The target was a DUF1934 domain-containing protein from Candidatus Faeciplasma.

Target sequence: MRDAIISIKSIQTSGEETDTTEIITEGQYVIVSFDGSLLIRYNETEATGYDGSTTTVNVIDGKWLKMIRTGSSEAELLVELDKKNYCHYNTPFGSLTMGVSAEKVEASYSDEGAHVLAEYIIDVNSLLVGKYSLKIDVRPV

Starting nanobody, numbered sequentially along the chain: QVQLQESGGGLVQAGGSLRLSCAASGSLINVVYEGWYRQAPGKQREFVAISRDEEKLYAGSVKGRFTISRDNAKNTVYLQMNSLEPEDTAVYYCNVEMLLQNYWGQGTQVTVSA

Backbone model:
Amino acid sequence: MRDAIISIKSIQTSGEETDTTEIITEGQYVIVSFDGSLLIRYNETEATGYDGSTTTVNVIDGKWLKMIRTGSSEAELLVELDKKNYCHYNTPFGSLTMGVSAEKVEASYSDEGAHVLAEYIIDVNSLLVGKYSLKIDVRPV
Amino acid sequence: QVQLQESGGGLVQAGGSLRLSCAASGSLINVVYEGWYRQAPGKQREFVAISRDEEKLYAGSVKGRFTISRDNAKNTVYLQMNSLEPEDTAVYYCNVEMLLQNYWGQGTQVTVSA
Repeated sequence: MRDAIISIKSIQTSGEETDTTEIITEGQYVIVSFDGSLLIRYNETEATGYDGSTTTVNVIDGKWLKMIRTGSSEAELLVELDKKNYCHYNTPFGSLTMGVSAEKVEASYSDEGAHVLAEYIIDVNSLLVGKYSLKIDVRPV
Repeated sequence: QVQLQESGGGLVQAGGSLRLSCAASGSLINVVYEGWYRQAPGKQREFVAISRDEEKLYAGSVKGRFTISRDNAKNTVYLQMNSLEPEDTAVYYCNVEMLLQNYWGQGTQVTVSA
């Protein structure tokens, strides 16, 4: 994997209210030779509140984004166009099942870096939680 | 972006009560759960109380003595602590989980003297 600076912009929305967070961190990326997918890896910090965790993002443009967090916080998220996925999120109440409905998955990537955009809706027990936008920019060092 | 600020900590005698407040700045949206954790010197941060909607969960050591609640109009989460014991001495942290962001406060010290 190649060293990079990773910029993450997270937007979540409920009605007219919005929470926006921007994080810049060190990490790595690679374009996987086997299937041409993009793999991004970084450690979480106190800035996201998931310190002690590692996040891995795997993307194929126009198809899907999979995000896995391991360590002190464990979660899995699969955003796939034209398909609702059910993902697990660990909490002190036990594992929650999240329904994830993709609205957009876009990526462009090369040896010069990567740009990823995912837009999706999450529900828990069929109750709408909210709308999410995740933008990841990767710049090799 | 959300910032959480705890208040209401302090020194109290055993058997006494305190009410902690966690005021949020910014928009608390898409909250999955919220709660209180604590960390005593030389120990790991531990779960105290959390809530999701009407469901609440308490650590065994505080059940029946502590109560978590929320005032939506004030955007504030509370921890009512009754029958305090010296073993409750710790820094108490507010936490709000919103999936892409897991917000923590900076903590408030609670000290329970014998």

All structures and binding outcomes below were predicted by computation, and none was measured.

## Design 1: position 32

The CDR1 change p.Val32Ile ranked level with the starting nanobody, which remained the template. Val32 had only grazed target Leu96. Isoleucine, one carbon larger, also approached target Val124 and Val129, but apparently too loosely to matter.

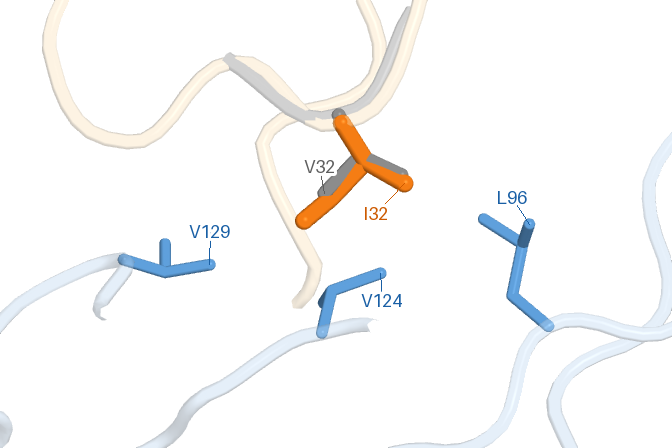
The change p.Val32Ile near target Leu96, Val124 and Val129, with the old side chain gray, the new one orange and target residues blue. Dashes in these pictures mark polar contacts in a single prediction; only those that persist from model to model count as bonds in the text.

## Design 2: positions 100 and 101

In CDR3, p.Leu100Tyr/p.Gln101Leu was not expected to alter affinity and was not kept. Leu100 had touched target Tyr132, whereas tyrosine settled among target Met67, Ala75, Leu77, Tyr89 and Met98 and hydrogen-bonded to the Glu76 backbone. Leu101 preserved the contact with target Thr21. Two hydrogen bonds to target Gln12 disappeared elsewhere, possibly offsetting the added packing.

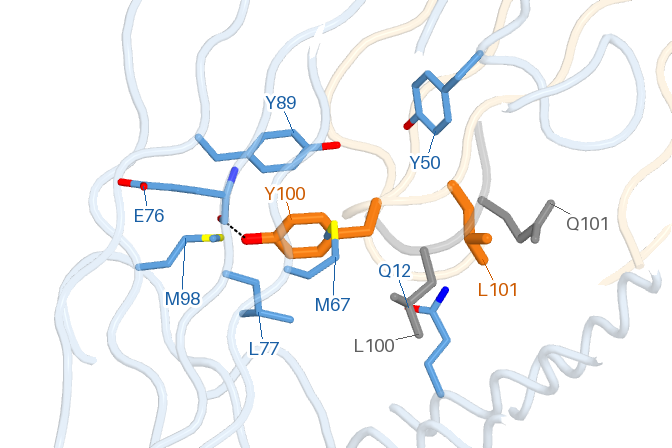
The changes p.Leu100Tyr/p.Gln101Leu with target Gln12, Tyr50, Met67, Glu76, Leu77, Tyr89 and Met98.

## Design 3: position 55

With p.Glu55Arg in CDR2, the nanobody outperformed the template in silico and replaced it. Both side chains lay against target Phe93, but arginine also hydrogen-bonded to its backbone. Arginine can donate to a carbonyl oxygen and glutamate cannot, which may explain the gain. Binder Val32 also came to rest on target Tyr89 and Thr91.

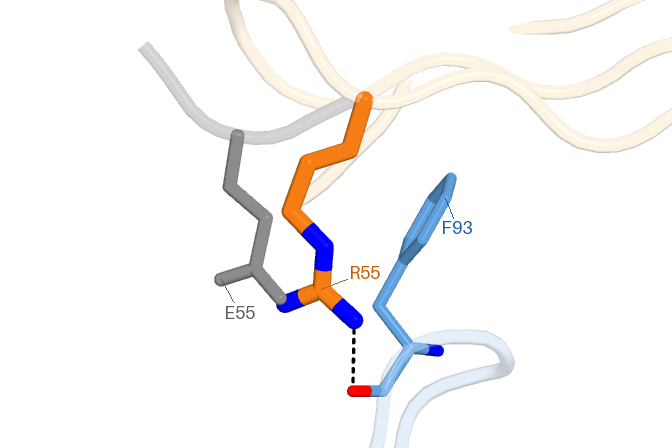
The change p.Glu55Arg beside target Phe93.

## Design 4: position 33

The CDR1 change p.Tyr33Leu was expected to reduce affinity sharply and was discarded. Leucine met the same target residues as tyrosine, Thr91, Pro92 and Phe93, so its partners alone did not explain the drop. A flat aromatic ring may cover this proline-containing loop better than a branched side chain.

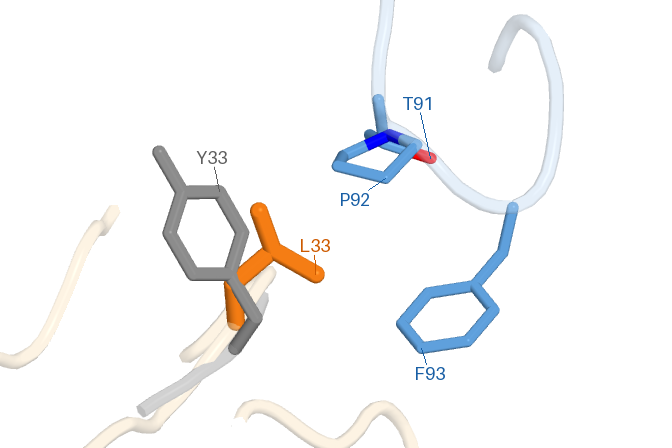
The change p.Tyr33Leu against target Thr91, Pro92 and Phe93.

## Design 5: positions 57 and 97

Combining p.Leu57Lys/p.Glu97Asp left the ranking essentially unchanged, and the template stood. In CDR2, lysine traded leucine's packing against target Pro92 for a hydrogen bond to its backbone, while still touching Phe93. In CDR3, the shorter aspartate retained glutamate's hydrogen bonds to target Tyr50 and Tyr89, suggesting that either acid could serve these hydroxyls.

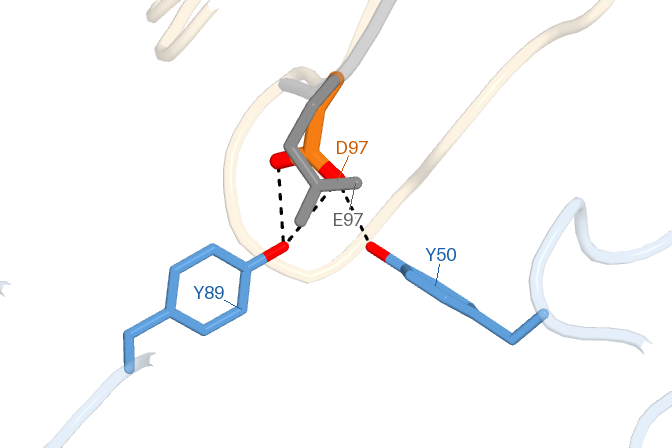
The change p.Glu97Asp with target Tyr50 and Tyr89.

## Design 6: position 100

The design carrying p.Leu100Met ranked worse and was set aside. In this template, Leu100 lay against target Tyr89 and bonded to it through the binder backbone. Methionine kept both interactions and also reached target Leu77. The contacts did not account for the loss, though ordering a more flexible side chain may have carried a cost.

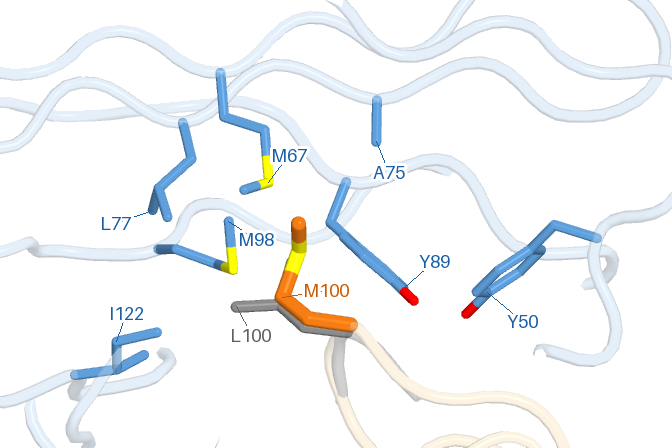
The change p.Leu100Met among target Tyr50, Met67, Ala75, Leu77, Tyr89, Met98 and Ile122.

## Design 7: position 99

A weaker binder was expected from p.Leu99Trp in CDR3, so leucine stayed. Tryptophan retained leucine's partners, target Tyr89 and Met98, and added Leu96, Val124 and Val129. However, binder Val32 lost target Thr91, and binder Tyr33 lost Phe93. The bulky indole may have gained its contacts by disturbing CDR1.

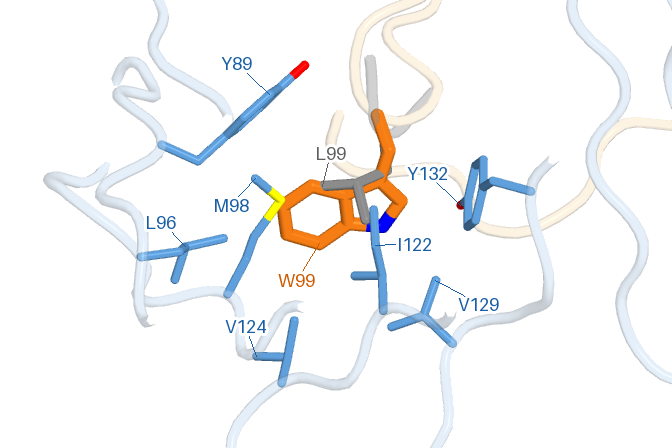
The change p.Leu99Trp among target Tyr89, Leu96, Met98, Ile122, Val124, Val129 and Tyr132.

## Design 8: positions 29 and 51

The pair p.Ile29Met/p.Ser51Pro underperformed by a wide margin in silico and was dropped. In CDR1, methionine lay along target Glu17, Thr18 and Asp19, as isoleucine had. In CDR2, proline lost serine's faint contact with target Phe93. The nanobody shifted on the target, and hydrogen bonds to target Glu17 and Val129 broke. Proline's rigid ring could have distorted CDR2, but neither change was tested alone.

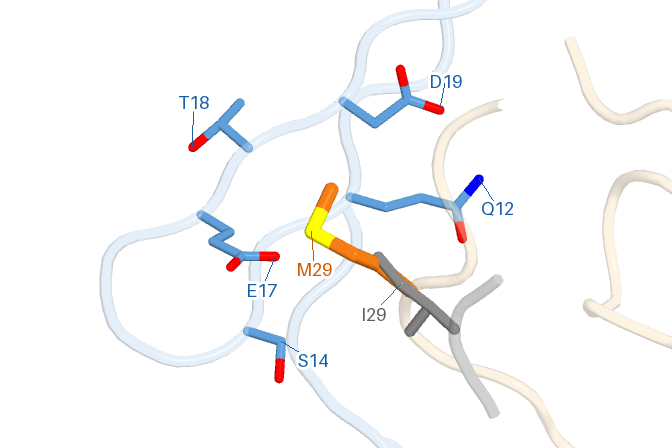
The change p.Ile29Met with target Gln12, Ser14, Glu17, Thr18 and Asp19.

## Design 9: positions 30, 57 and 97

Together, p.Asn30Tyr/p.Leu57Lys/p.Glu97Asp were expected to enhance affinity, and all three entered the template. Lys57 and Asp97 made the same contacts as in design 5, where the pair had been neutral, so the difference pointed to Tyr30 in CDR1. Asparagine had touched target Val129 and hydrogen-bonded to its backbone. Tyrosine gave up that bond and covered both Val124 and Val129, a nonpolar patch that probably suited a ring better than a small amide.

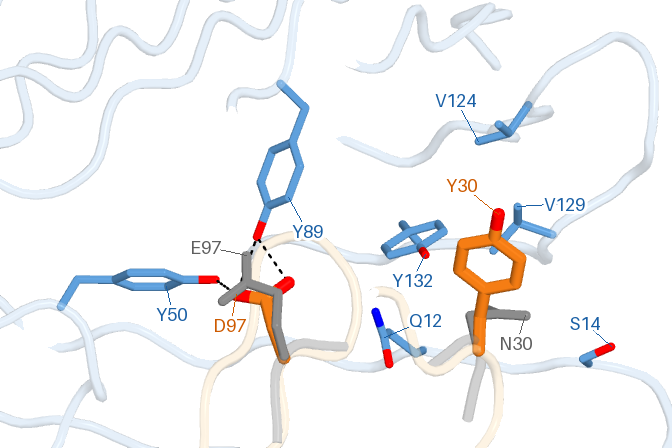
The changes p.Asn30Tyr/p.Glu97Asp with target Gln12, Ser14, Tyr50, Tyr89, Val124, Val129 and Tyr132.

## Design 10: positions 27 and 100

The design with p.Ser27Gly/p.Leu100Phe ranked better and became the template. In CDR1, glycine gave up serine's packing against target Glu17 and its bond to the Thr18 backbone. Phenylalanine extended leucine's contacts with target Leu77 and Tyr89 to Met67, Ala75 and Met98. Filling this hydrophobic pocket was a plausible source of the gain, although the changes were not separated. Tyrosine had reached the same pocket without benefit in design 2, perhaps because of its hydroxyl or the accompanying change.

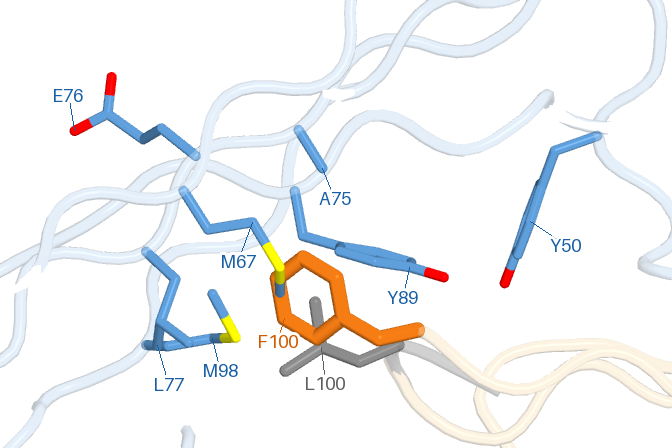
The change p.Leu100Phe among target Tyr50, Met67, Ala75, Glu76, Leu77, Tyr89 and Met98.

## Design 11: positions 30, 57 and 101

A much weaker binder was predicted for p.Tyr30Asn/p.Lys57Leu/p.Gln101Gly, and none of the changes was retained. Asn30 only skimmed the target, giving up tyrosine's packing over Val124 and Val129. Leu57 could not bond to the backbone of target Pro92, and Gly101 lacked glutamine's hydrogen bonds to target Ser10 and Thr21. The result agreed with a role for Tyr30 but could not apportion the loss.

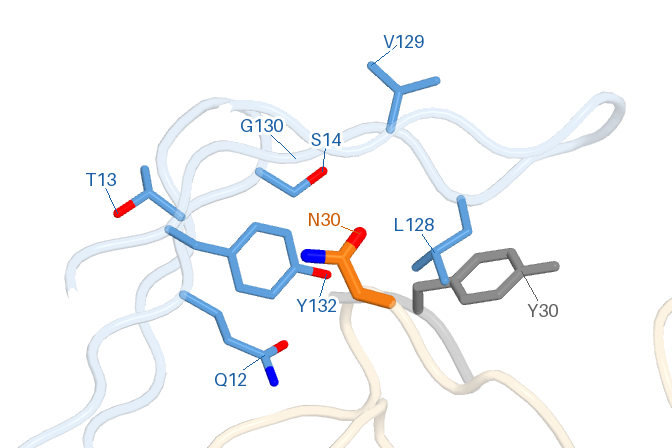
The change p.Tyr30Asn near target Gln12, Thr13, Ser14, Leu128, Val129, Gly130 and Tyr132.

## Design 12: position 27

Introducing p.Gly27His made no appreciable difference in silico, so glycine remained. Histidine rested against target Glu17 and Thr18, which glycine had only brushed. Extra contact with this polar strand seemed to be worth little.

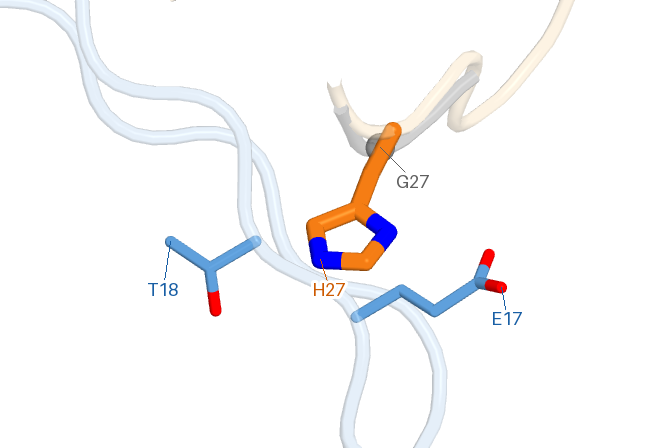
The change p.Gly27His beside target Glu17 and Thr18.

## Design 13: position 57

On its own, p.Lys57Leu ranked about the same as the template and was not adopted. Leucine replaced the hydrogen bond to target Pro92 with packing and stayed against Phe93. The two interactions appeared interchangeable, which suggested that positions 30 and 101 lay behind the loss in design 11.

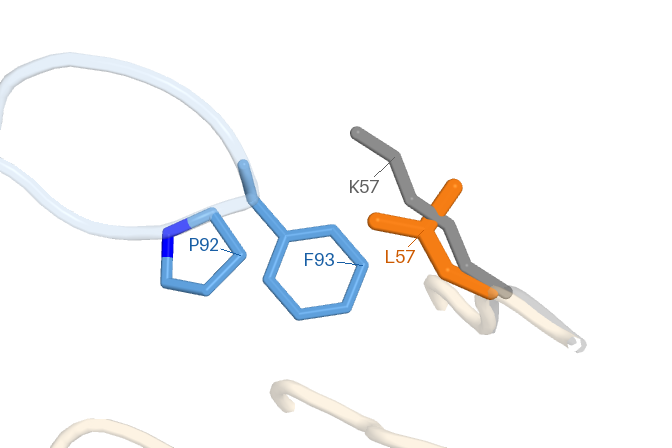
The change p.Lys57Leu with target Pro92 and Phe93.

## Design 14: positions 27 and 101

Predicted affinity held steady with p.Gly27Ser/p.Gln101Asn, and the template was unchanged. Serine regained its contacts with target Glu17 and Thr18. The shorter Asn101 still bonded to target Ser10 but lost Thr21 and Tyr50. Unless the two effects cancelled, Gly27 was dispensable, favoring Phe100 as the explanation for design 10.

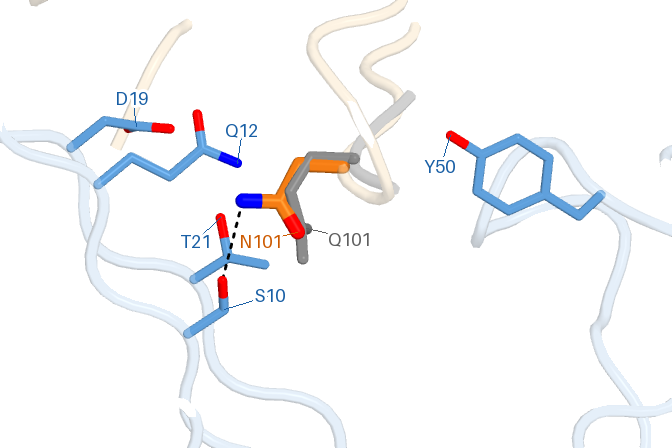
The change p.Gln101Asn with target Ser10, Gln12, Asp19, Thr21 and Tyr50.

## Design 15: positions 30, 52 and 102

The combination p.Tyr30Leu/p.Arg52Phe/p.Asn102Leu underperformed in silico and was not carried forward. Leu30 left target Val124 and spread toward Gln12, Ser14 and Tyr132. In CDR2, Phe52 touched more of the loop around target Phe93 than arginine had, while binder Ile50 and Arg55 lost their packing there. In CDR3, Leu102 kept asparagine's contacts with target Gly49 and Tyr50 and added backbone hydrogen bonds. The new contacts may have displaced more useful ones, but no single cause could be identified.

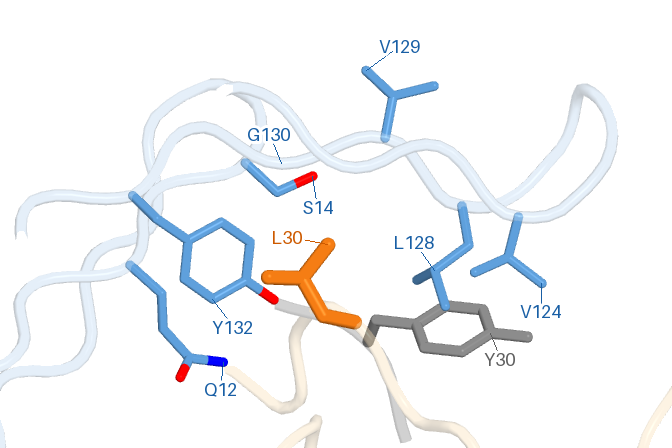
The change p.Tyr30Leu among target Gln12, Ser14, Val124, Leu128, Val129, Gly130 and Tyr132.

## Design 16: positions 97, 100 and 103

Within CDR3, p.Asp97Gln/p.Phe100Val/p.Tyr103Phe ranked far worse, leaving the template in place. Gln97 preserved the hydrogen bonds to target Tyr50 and Tyr89 but removed a charge. Val100 vacated phenylalanine's pocket and touched target Tyr132 instead. Phe103 lacked the hydroxyl that had bonded to target Asp19, and two bonds from the binder backbone to target Gln12 also vanished. Any of these losses could have contributed.

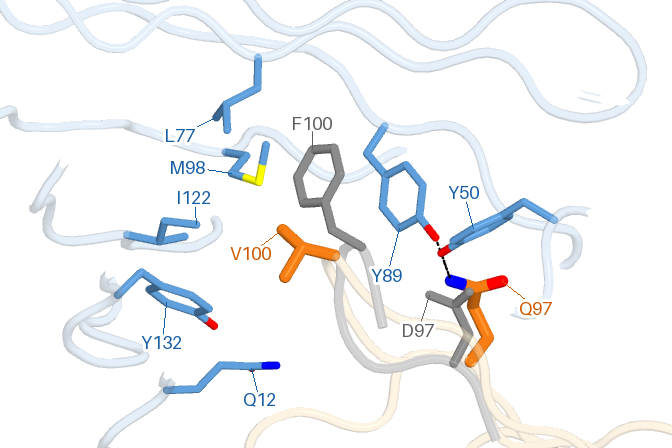
The changes p.Asp97Gln/p.Phe100Val with target Gln12, Tyr50, Leu77, Tyr89, Met98, Ile122 and Tyr132.

## The resulting nanobody

Design 10 was the best overall, carrying p.Ser27Gly/p.Asn30Tyr/p.Glu55Arg/p.Leu57Lys/p.Glu97Asp/p.Leu100Phe. It ranked far better than the starting nanobody, and its interface was predicted with confidence.

Final sequence: QVQLQESGGGLVQAGGSLRLSCAASGGLIYVVYEGWYRQAPGKQREFVAISRDERKKYAGSVKGRFTISRDNAKNTVYLQMNSLEPEDTAVYYCNVDMLFQNYWGQGTQVTVSA

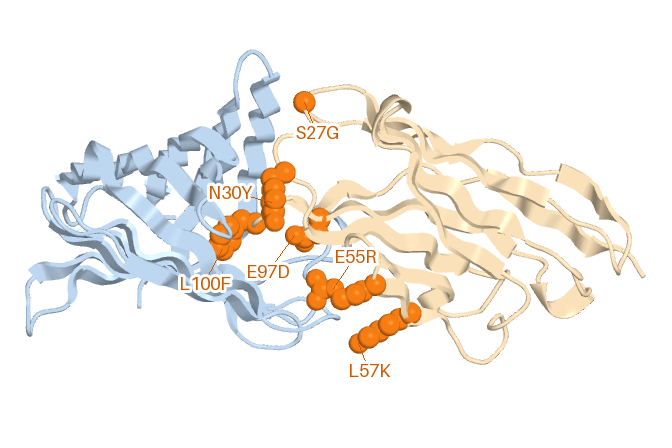
The final complex, with the target pale blue, the binder pale orange and the side chains that differ from the start as orange spheres.

## What the predictions favored

The predictions favored aromatic side chains at three binder positions: Tyr30 over target Val124 and Val129, Tyr33 against target Thr91 and Pro92, and, with less direct evidence, Phe100 in the pocket lined by target Met67, Ala75, Leu77, Tyr89 and Met98. They preferred arginine to glutamate at binder position 55, beside target Phe93, and the compact leucine to tryptophan at 99.

Polar contacts completed the modelled interface. An acid at binder position 97 engaged target Tyr50 and Tyr89, an amide at 101 reached target Ser10, and binder Tyr103 bonded to target Asp19, though none was tested alone. Binder positions 27, 32 and 57 tolerated the alternatives tried.

The predictions argued against Leu33, Trp99 and Met100 individually, and against combinations that put proline at 51, removed the ring at 30 or shrank 100 to valine. Touching more target residues was not enough: the favored side chains appeared to fit their own patch while leaving the main neighboring contacts in place.